Student: The target is pancreas/duodenum homeobox protein 1, possibly just one domain of it.

Target sequence: MSNYHTVFNKELLLSVFPPERTDEFFEALFGGAEEGAYDIELSFVQGSEDQLEFSLDLLQRQGKCLVCSLTYGLPQVFSRHPIININKMVKELLLAVNKDSSTAKWKLNNTQEISKQKHSIPLIVTF

Starting binder: NRAEFEGNPVLYAEIVETFVKNNPHPEAERIYQALKRRVEGGEEVSLEEFNAIMRRLLRIFKAQ

Modelled complex:
């Protein structure tokens, strides 16, 4: 249990979801990465014997408007998006703790406003 | 991957539907319905057309 925070450190999480994937997502969505209002960052929240909680953090880019940027539709969009690719993320995260993704389930919960500069999309992995 | 996204009008319509339903606006709904009709009719929708639709939706939402 306490080992989860050691495993899901910043280096691992950045390898699972690197900053370049955010730009790739905006290029696919809008035709240019500069159209994006936020950076997407994977973070670890907590874990138990049968559940892990991560967050896809939406961090407002300088000079942009996060609250204007359609974030409340994103969980459904991300769930099916081949560039975001939650299935691959979950497989990599579970491998890091020696768990088989074939017996696991995941879901994205609704976008939460943490602040005007930060929204969170919780990723719940059950195994 | 990007290859699965390019040339996927069904996915484009699903994405547009999702944003329009979460951000109601009469013009946004008209844009979605027009795209939906094209996709249901088996028409091609290029990535550039999809990008233009999404940029238009973003501008509509920002204006609110």
């Amino acid at each position: 249990m306490s080992n989860y925070h050691t495993v899901f450190n910043k280096e691992l999480l950045l390898s699972v979801f690197p900053p370049e994937r955010t730009d790739e997502f905006f290029e696919a969505l809008f035709g240019g990465a500069e159209e994006g209002a936020y950076d997407i960052e994977l973070s670890f929240v907590q874990g138990s014997e049968d559940q892990l909680e991560f967050s896809l953090d939406l961090l407002q880019r300088q000079g942009k408007c996060l609250v204007c940027s359609l974030t409340y539709g994103l969980p459904q969009v991300f769930s099916r998006h081949p560039i975001i690719n939650i299935n691959k993320m979950v497989k990599e995260l579970l491998l890091a703790v020696n768990k088989d993704s074939s017996t696991a389930k995941w879901k994205l919960n609704n976008t939460q406003e943490i602040s005007k500069q930060k929204h969170s999309i919780p990723l719940i992995v059950t195994f | 991957n990007r290859a699965e996204f390019e040339g996927n009008p069904v996915l484009y319509a699903e994405i547009v539907e999702t944003f329009v339903k979460n951000n109601p606006h009469p013009e946004a709904e008209r844009i979605y319905q027009a795209l939906k009709r094209r996709v249901e009719g088996g028409e091609e929708v290029s990535l550039e057309e999809f990008n233009a639709i999404m940029r238009r939706l973003l501008r509509i939402f920002k204006a609110q």

How does this 64-residue minibinder sit?

Tutor: The structures and outcomes here are a model's predictions, plausible but not verified by measurement. The binder mainly uses two helices. In helix 1, Ile15, Thr18, Phe19 and Asn22 lie along the target helix bearing Gly73 and Val77, while Glu14 forms a salt bridge with the target's Arg80. In helix 3, Phe50, Met54 and Leu58 cover the target's Leu29 and Phe30, and Asn51 and Arg55 hydrogen-bond to its backbone nearby. The binder's opening loop rests against the target's Pro82. This design is our initial baseline.

Student: What happens with F5W and L47A together?

Tutor: The model makes that design far less likely to bind, and cannot place it confidently. In the baseline, the binder's loop residue Phe5 lies against the target's Ala28, His81 and Pro82, while Leu47 in helix 3 only grazes Ala28. Tryptophan may be too bulky, or alanine may leave the helix poorly supported. The two swaps cannot be separated.

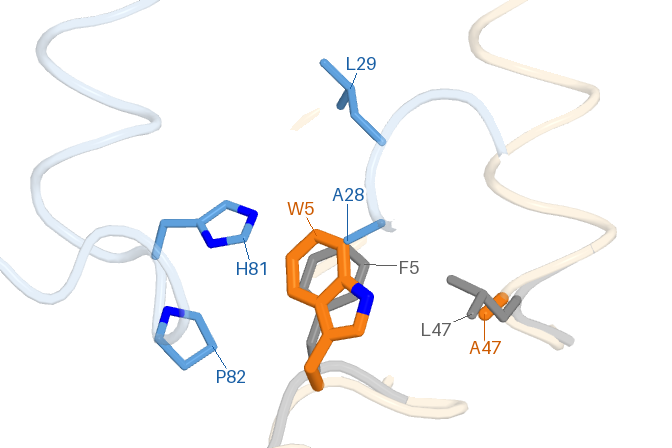
F5W and L47A laid onto the baseline pose near the target's Ala28, Leu29, His81 and Pro82, with old side chains gray, new ones orange and target residues blue. The close-ups each come from a single predicted structure, whose polar contacts are dashed; the discussion ignores those that don't recur across predictions.

Student: How about I15M with F61L?

Tutor: Binding is predicted to be far less likely, with no reliable pose. The binder's Ile15 normally meets the target's Val77, and Phe61 in helix 3 meets its Leu70. Both replacements are hydrophobic, so shape may matter: methionine is more flexible than isoleucine, and leucine lacks phenylalanine's flat ring.

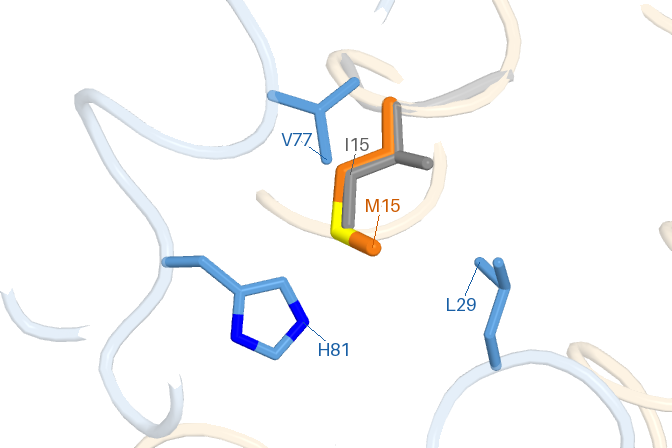
I15M laid onto the baseline pose beside the target's Leu29, Val77 and His81.

Student: And N1F with L58Y?

Tutor: This design is also far less likely to bind, by the model. The binder's Phe1 reaches the target's Pro82, Ile83, Asn85 and Lys88, but loses the backbone hydrogen bond Asn1 makes with Pro82. Its Leu58 spans the target's Phe30 and Leu70, whereas Tyr58 keeps only Phe30. Either loss could matter, and the new contacts evidently don't compensate.

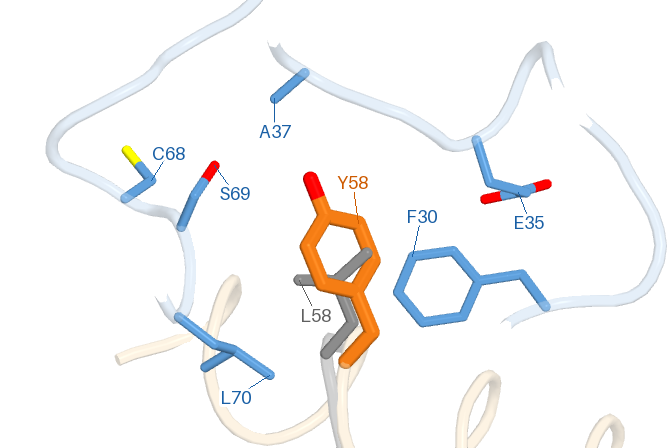
L58Y among the target's Phe30, Glu35, Cys68, Ser69 and Leu70.

Student: What does T18N with K62V do?

Tutor: Predicted binding becomes far less likely, and the placement is uncertain. The binder's Thr18 sits over the target's Gly73, Gln76 and Val77, while Lys62, near the end of helix 3, just brushes its Cys68. Asparagine is more polar than threonine and may suit that patch poorly, though valine at 62, a weaker helix former than lysine, could contribute.

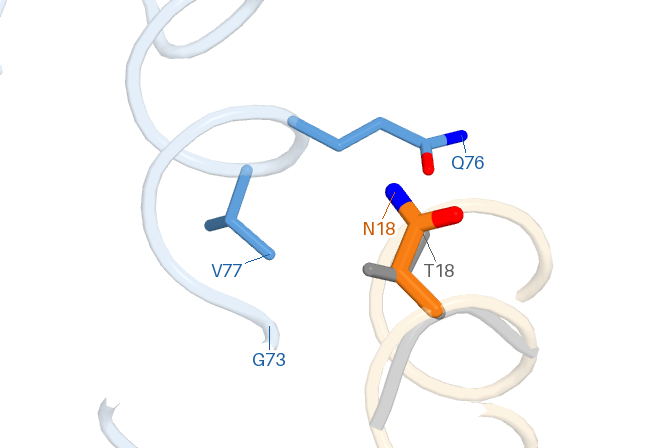
T18N laid onto the baseline pose by the target's Gly73, Gln76 and Val77.

Student: Suppose we make N23I and N51D.

Tutor: The pair leaves the binder far less likely to bind, and the model settles on no dependable arrangement. The binder's Asn23, in the loop after helix 1, hardly reaches the target's Leu70. Its Asn51 hydrogen-bonds to the backbone of the target's Ala28 and Leu29. Aspartate cannot donate such bonds and would put negative charge near carbonyl oxygens, a plausible but unisolated cause.

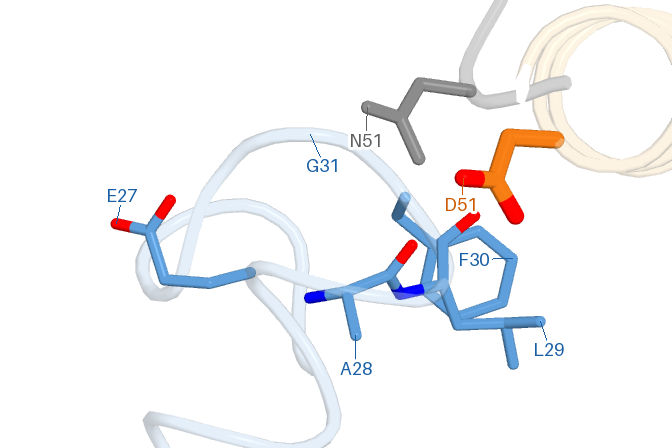
N51D beside the target's Glu27, Ala28, Leu29, Phe30 and Gly31.

Student: What about T18I alone?

Tutor: By the model, it is more likely to bind, and it becomes the baseline. The binder's Ile18 touches the same target residues as threonine: Gly73, Gln76 and Val77. Isoleucine keeps the branched shape but trades the hydroxyl for more hydrocarbon, which probably covers Val77 and the exposed surface at Gly73 better.

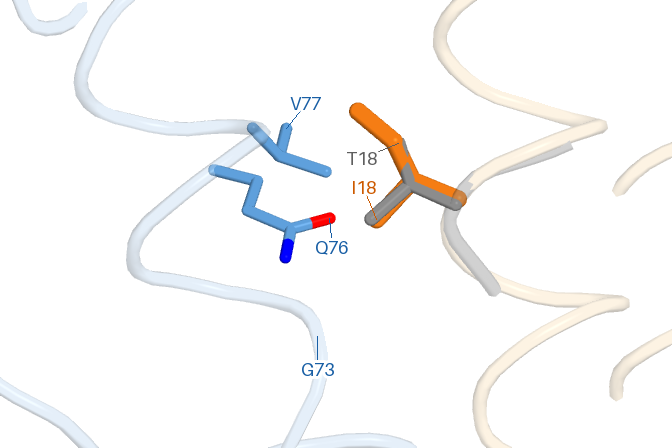
T18I against the target's Gly73, Gln76 and Val77.

Student: On that baseline, what do N1S and N22Y give?

Tutor: A design the model finds more likely to bind, so both swaps carry forward. The binder's Ser1 preserves the backbone bond to the target's Pro82. In the baseline, its Asn22 touches only the target's Gly73, while Tyr22 adds Tyr72 and Gln76 and hydrogen-bonds to Gln76. Glycine leaves room for a ring to lie close, so tyrosine is the suggestive change, but serine may share the credit.

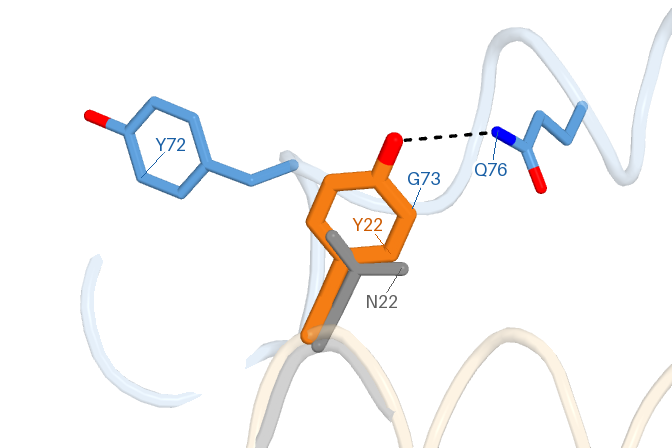
N22Y beside the target's Tyr72, Gly73 and Gln76.

Student: What if we apply I18T and Y22N?

Tutor: The prediction drops to far less likely to bind. The binder's Thr18 retains only the target's Gly73, losing Gln76 and Val77. Its Asn22 retains only Tyr72, with no hydrogen bond to Gln76. Ser1 is still present, so it cannot sustain the gains by itself. The larger side chains seem to hold helix 1 against the target.

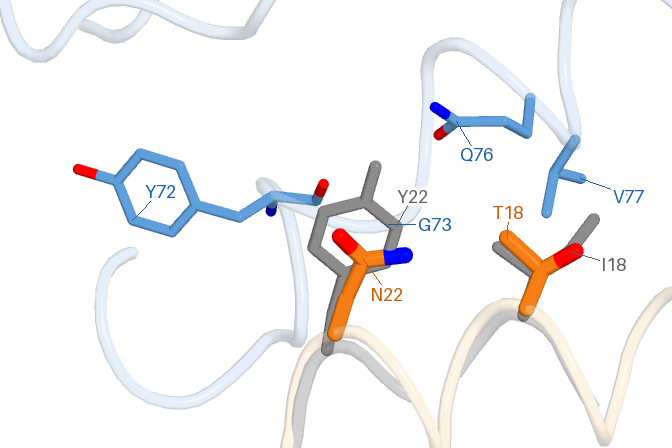
I18T and Y22N facing the target's Tyr72, Gly73, Gln76 and Val77.

Student: And Y22N paired with N51Q?

Tutor: That is less likely to bind in the model, so the baseline stands. The binder's Asn22 keeps just the target's Gly73, giving up Tyr72 and Gln76. Its Gln51 still lies against the target's Phe30 and Gly31, but its backbone partners shift from Ala28 and Leu29 to Glu27 and Ala28. Losing the ring looks costlier, though this pair cannot establish that.

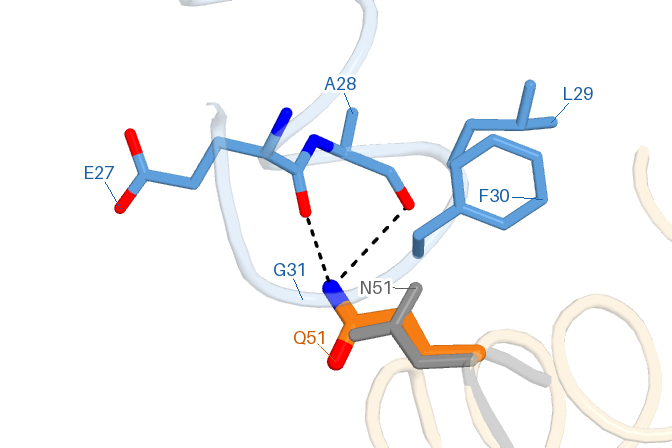
N51Q alongside the target's Glu27, Ala28, Leu29, Phe30 and Gly31.

Student: How does F19M fare?

Tutor: The model rates binding less likely. The binder's Phe19, in helix 1, fits against the target's Leu70, Leu74 and Val77, while methionine reaches only Leu70. The binder's Ile15 picks up the target's Leu29, but that apparently isn't enough. A broad, rigid ring seems to fill this hydrophobic patch better than a slender chain.

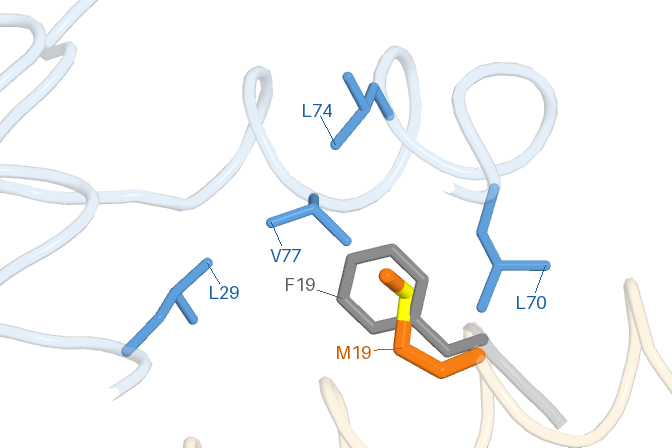
F19M among the target's Leu29, Leu70, Leu74 and Val77.

Student: What about S1L with L47I?

Tutor: Less likely to bind, according to the model. The binder's Leu1 loses the backbone bond to the target's Pro82 and only skims Pro82 and Asn85. Its Ile47 grazes the target's Ala28 much as leucine does. Both large hydrophobic residues tried at position 1 lose that bond, though each comes with a second swap that could explain the decline.

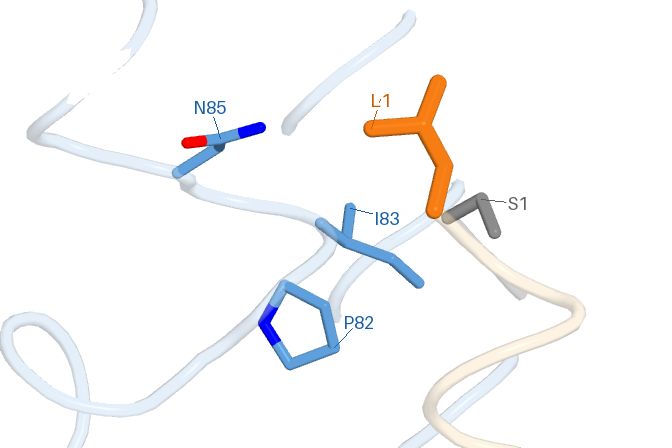
S1L near the target's Pro82, Ile83 and Asn85.

Student: What comes of F5Y with N51Q?

Tutor: The predicted chance of binding is about the same, and neither swap is kept. The binder's Tyr5 holds the target's Ala28 and Pro82 but loses His81. Its Gln51 again bonds to the backbone of the target's Glu27 and Ala28. Both swaps preserve the basic chemistry, a ring and an amide, which may explain the tolerance.

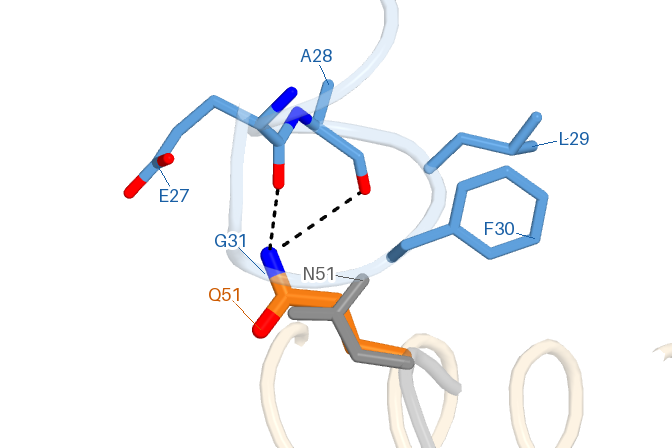
N51Q next to the target's Glu27, Ala28, Leu29, Phe30 and Gly31.

Student: And N51Q by itself?

Tutor: The model sees it as about equally likely to bind, so Asn51 stays. Glutamine's longer arm finds the target's Glu27 in place of Leu29 and can still donate hydrogen bonds. This points to Y22N as the cost in their earlier pairing, and suggests F5Y is roughly neutral.

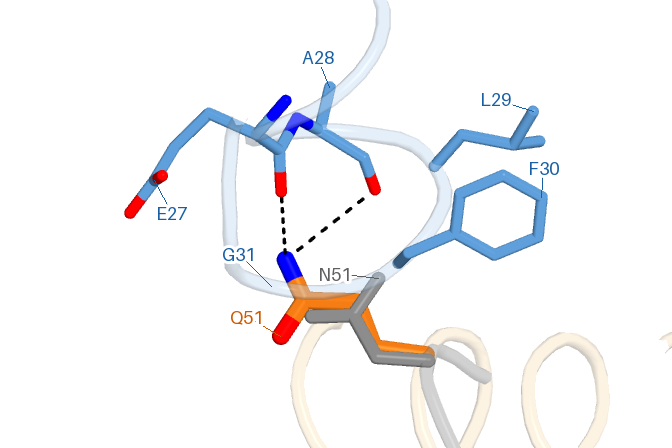
N51Q with the target's stretch from Glu27 to Gly31.

Student: What does K21E do?

Tutor: It leaves the modelled likelihood of binding essentially unchanged, and is not kept. Whether lysine or glutamate, this helix 1 residue of the binder scarcely meets the target's Gln76. Reversing a charge probably matters little at the rim of the interface.

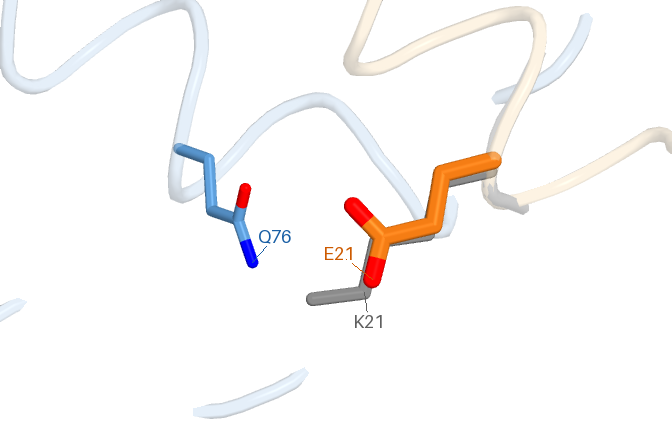
K21E near the target's Gln76.

Student: How about N23I with F61Y?

Tutor: This design is more likely to bind, by the model, and becomes the baseline. The binder's Ile23 contacts the target's Leu70, as Asn23 does by now, but offers a hydrophobic partner. Its Tyr61 keeps Leu70 and adds Cys68 in the same target loop.

Elsewhere, the binder's Ile18 gains the target's Arg80 and its Leu58 gains Ser69, while its Tyr22 switches its hydrogen bond from Gln76 to the backbone of Tyr72. Neither swap can take sole credit. Still, Ile23 is tolerated here, which casts more suspicion on N51D in their earlier pairing, albeit on a different baseline.

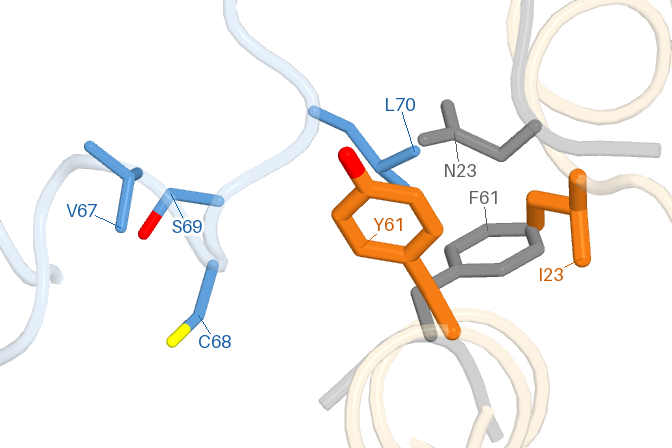
F61Y and N23I by the target's Val67, Cys68, Ser69 and Leu70.

Student: And I18L with R55Q?

Tutor: The model makes it less likely to bind, so both are left out. The binder's Leu18 keeps the target's Gln76, Val77 and Arg80 but loses Gly73, perhaps because leucine branches farther from the backbone. Its Gln55 preserves arginine's contact and backbone bond with the target's Phe30, though losing the positive charge could also matter.

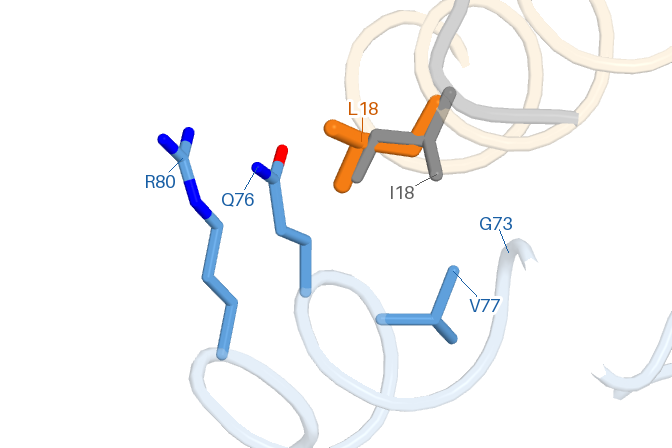
I18L facing the target's Gly73, Gln76, Val77 and Arg80.

Student: Which design comes out best overall?

Tutor: The one carrying N1S, T18I, N22Y, N23I and F61Y. It is predicted to be far more likely to bind than the start, with a confidently modelled interface.

Final binder: SRAEFEGNPVLYAEIVEIFVKYIPHPEAERIYQALKRRVEGGEEVSLEEFNAIMRRLLRIYKAQ

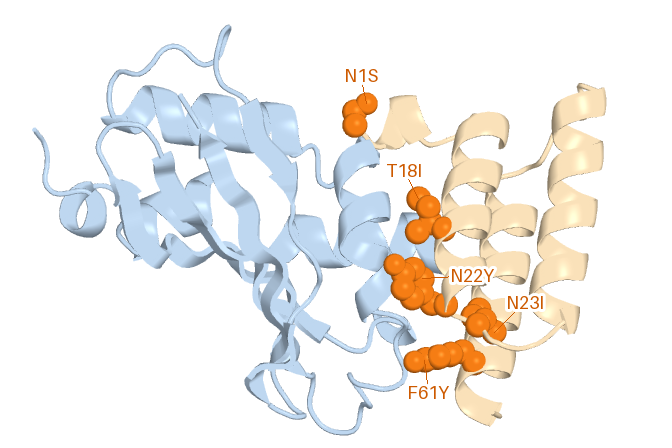
The final complex, target pale blue and binder pale orange, with side chains that differ from the start as orange spheres.

Student: So what does this target want from a binder?

Tutor: The predictions favor close hydrophobic coverage of the target's Leu70 and the helix face from Tyr72 to Val77. On the binder, that means isoleucine at 18, phenylalanine at 19 and tyrosine at 22, with Ile23 and Tyr61 supported as a pair. They also favor retaining the binder's Ile15 and Leu58, a phenylalanine or tyrosine at 5, an amide at 51 to bond with the target's backbone, and a small polar residue at 1.

The binder's Glu14 salt bridge to the target's Arg80, and its Phe50 and Met54 on the target's Leu29, persist but are untested. Binder position 21 tolerates either charge.

The predictions disfavor methionine at 19, smaller polar residues at 18 and 22 and, on paired evidence only, aspartate at 51, leucine at 18 and bulkier residues at 1 or 58.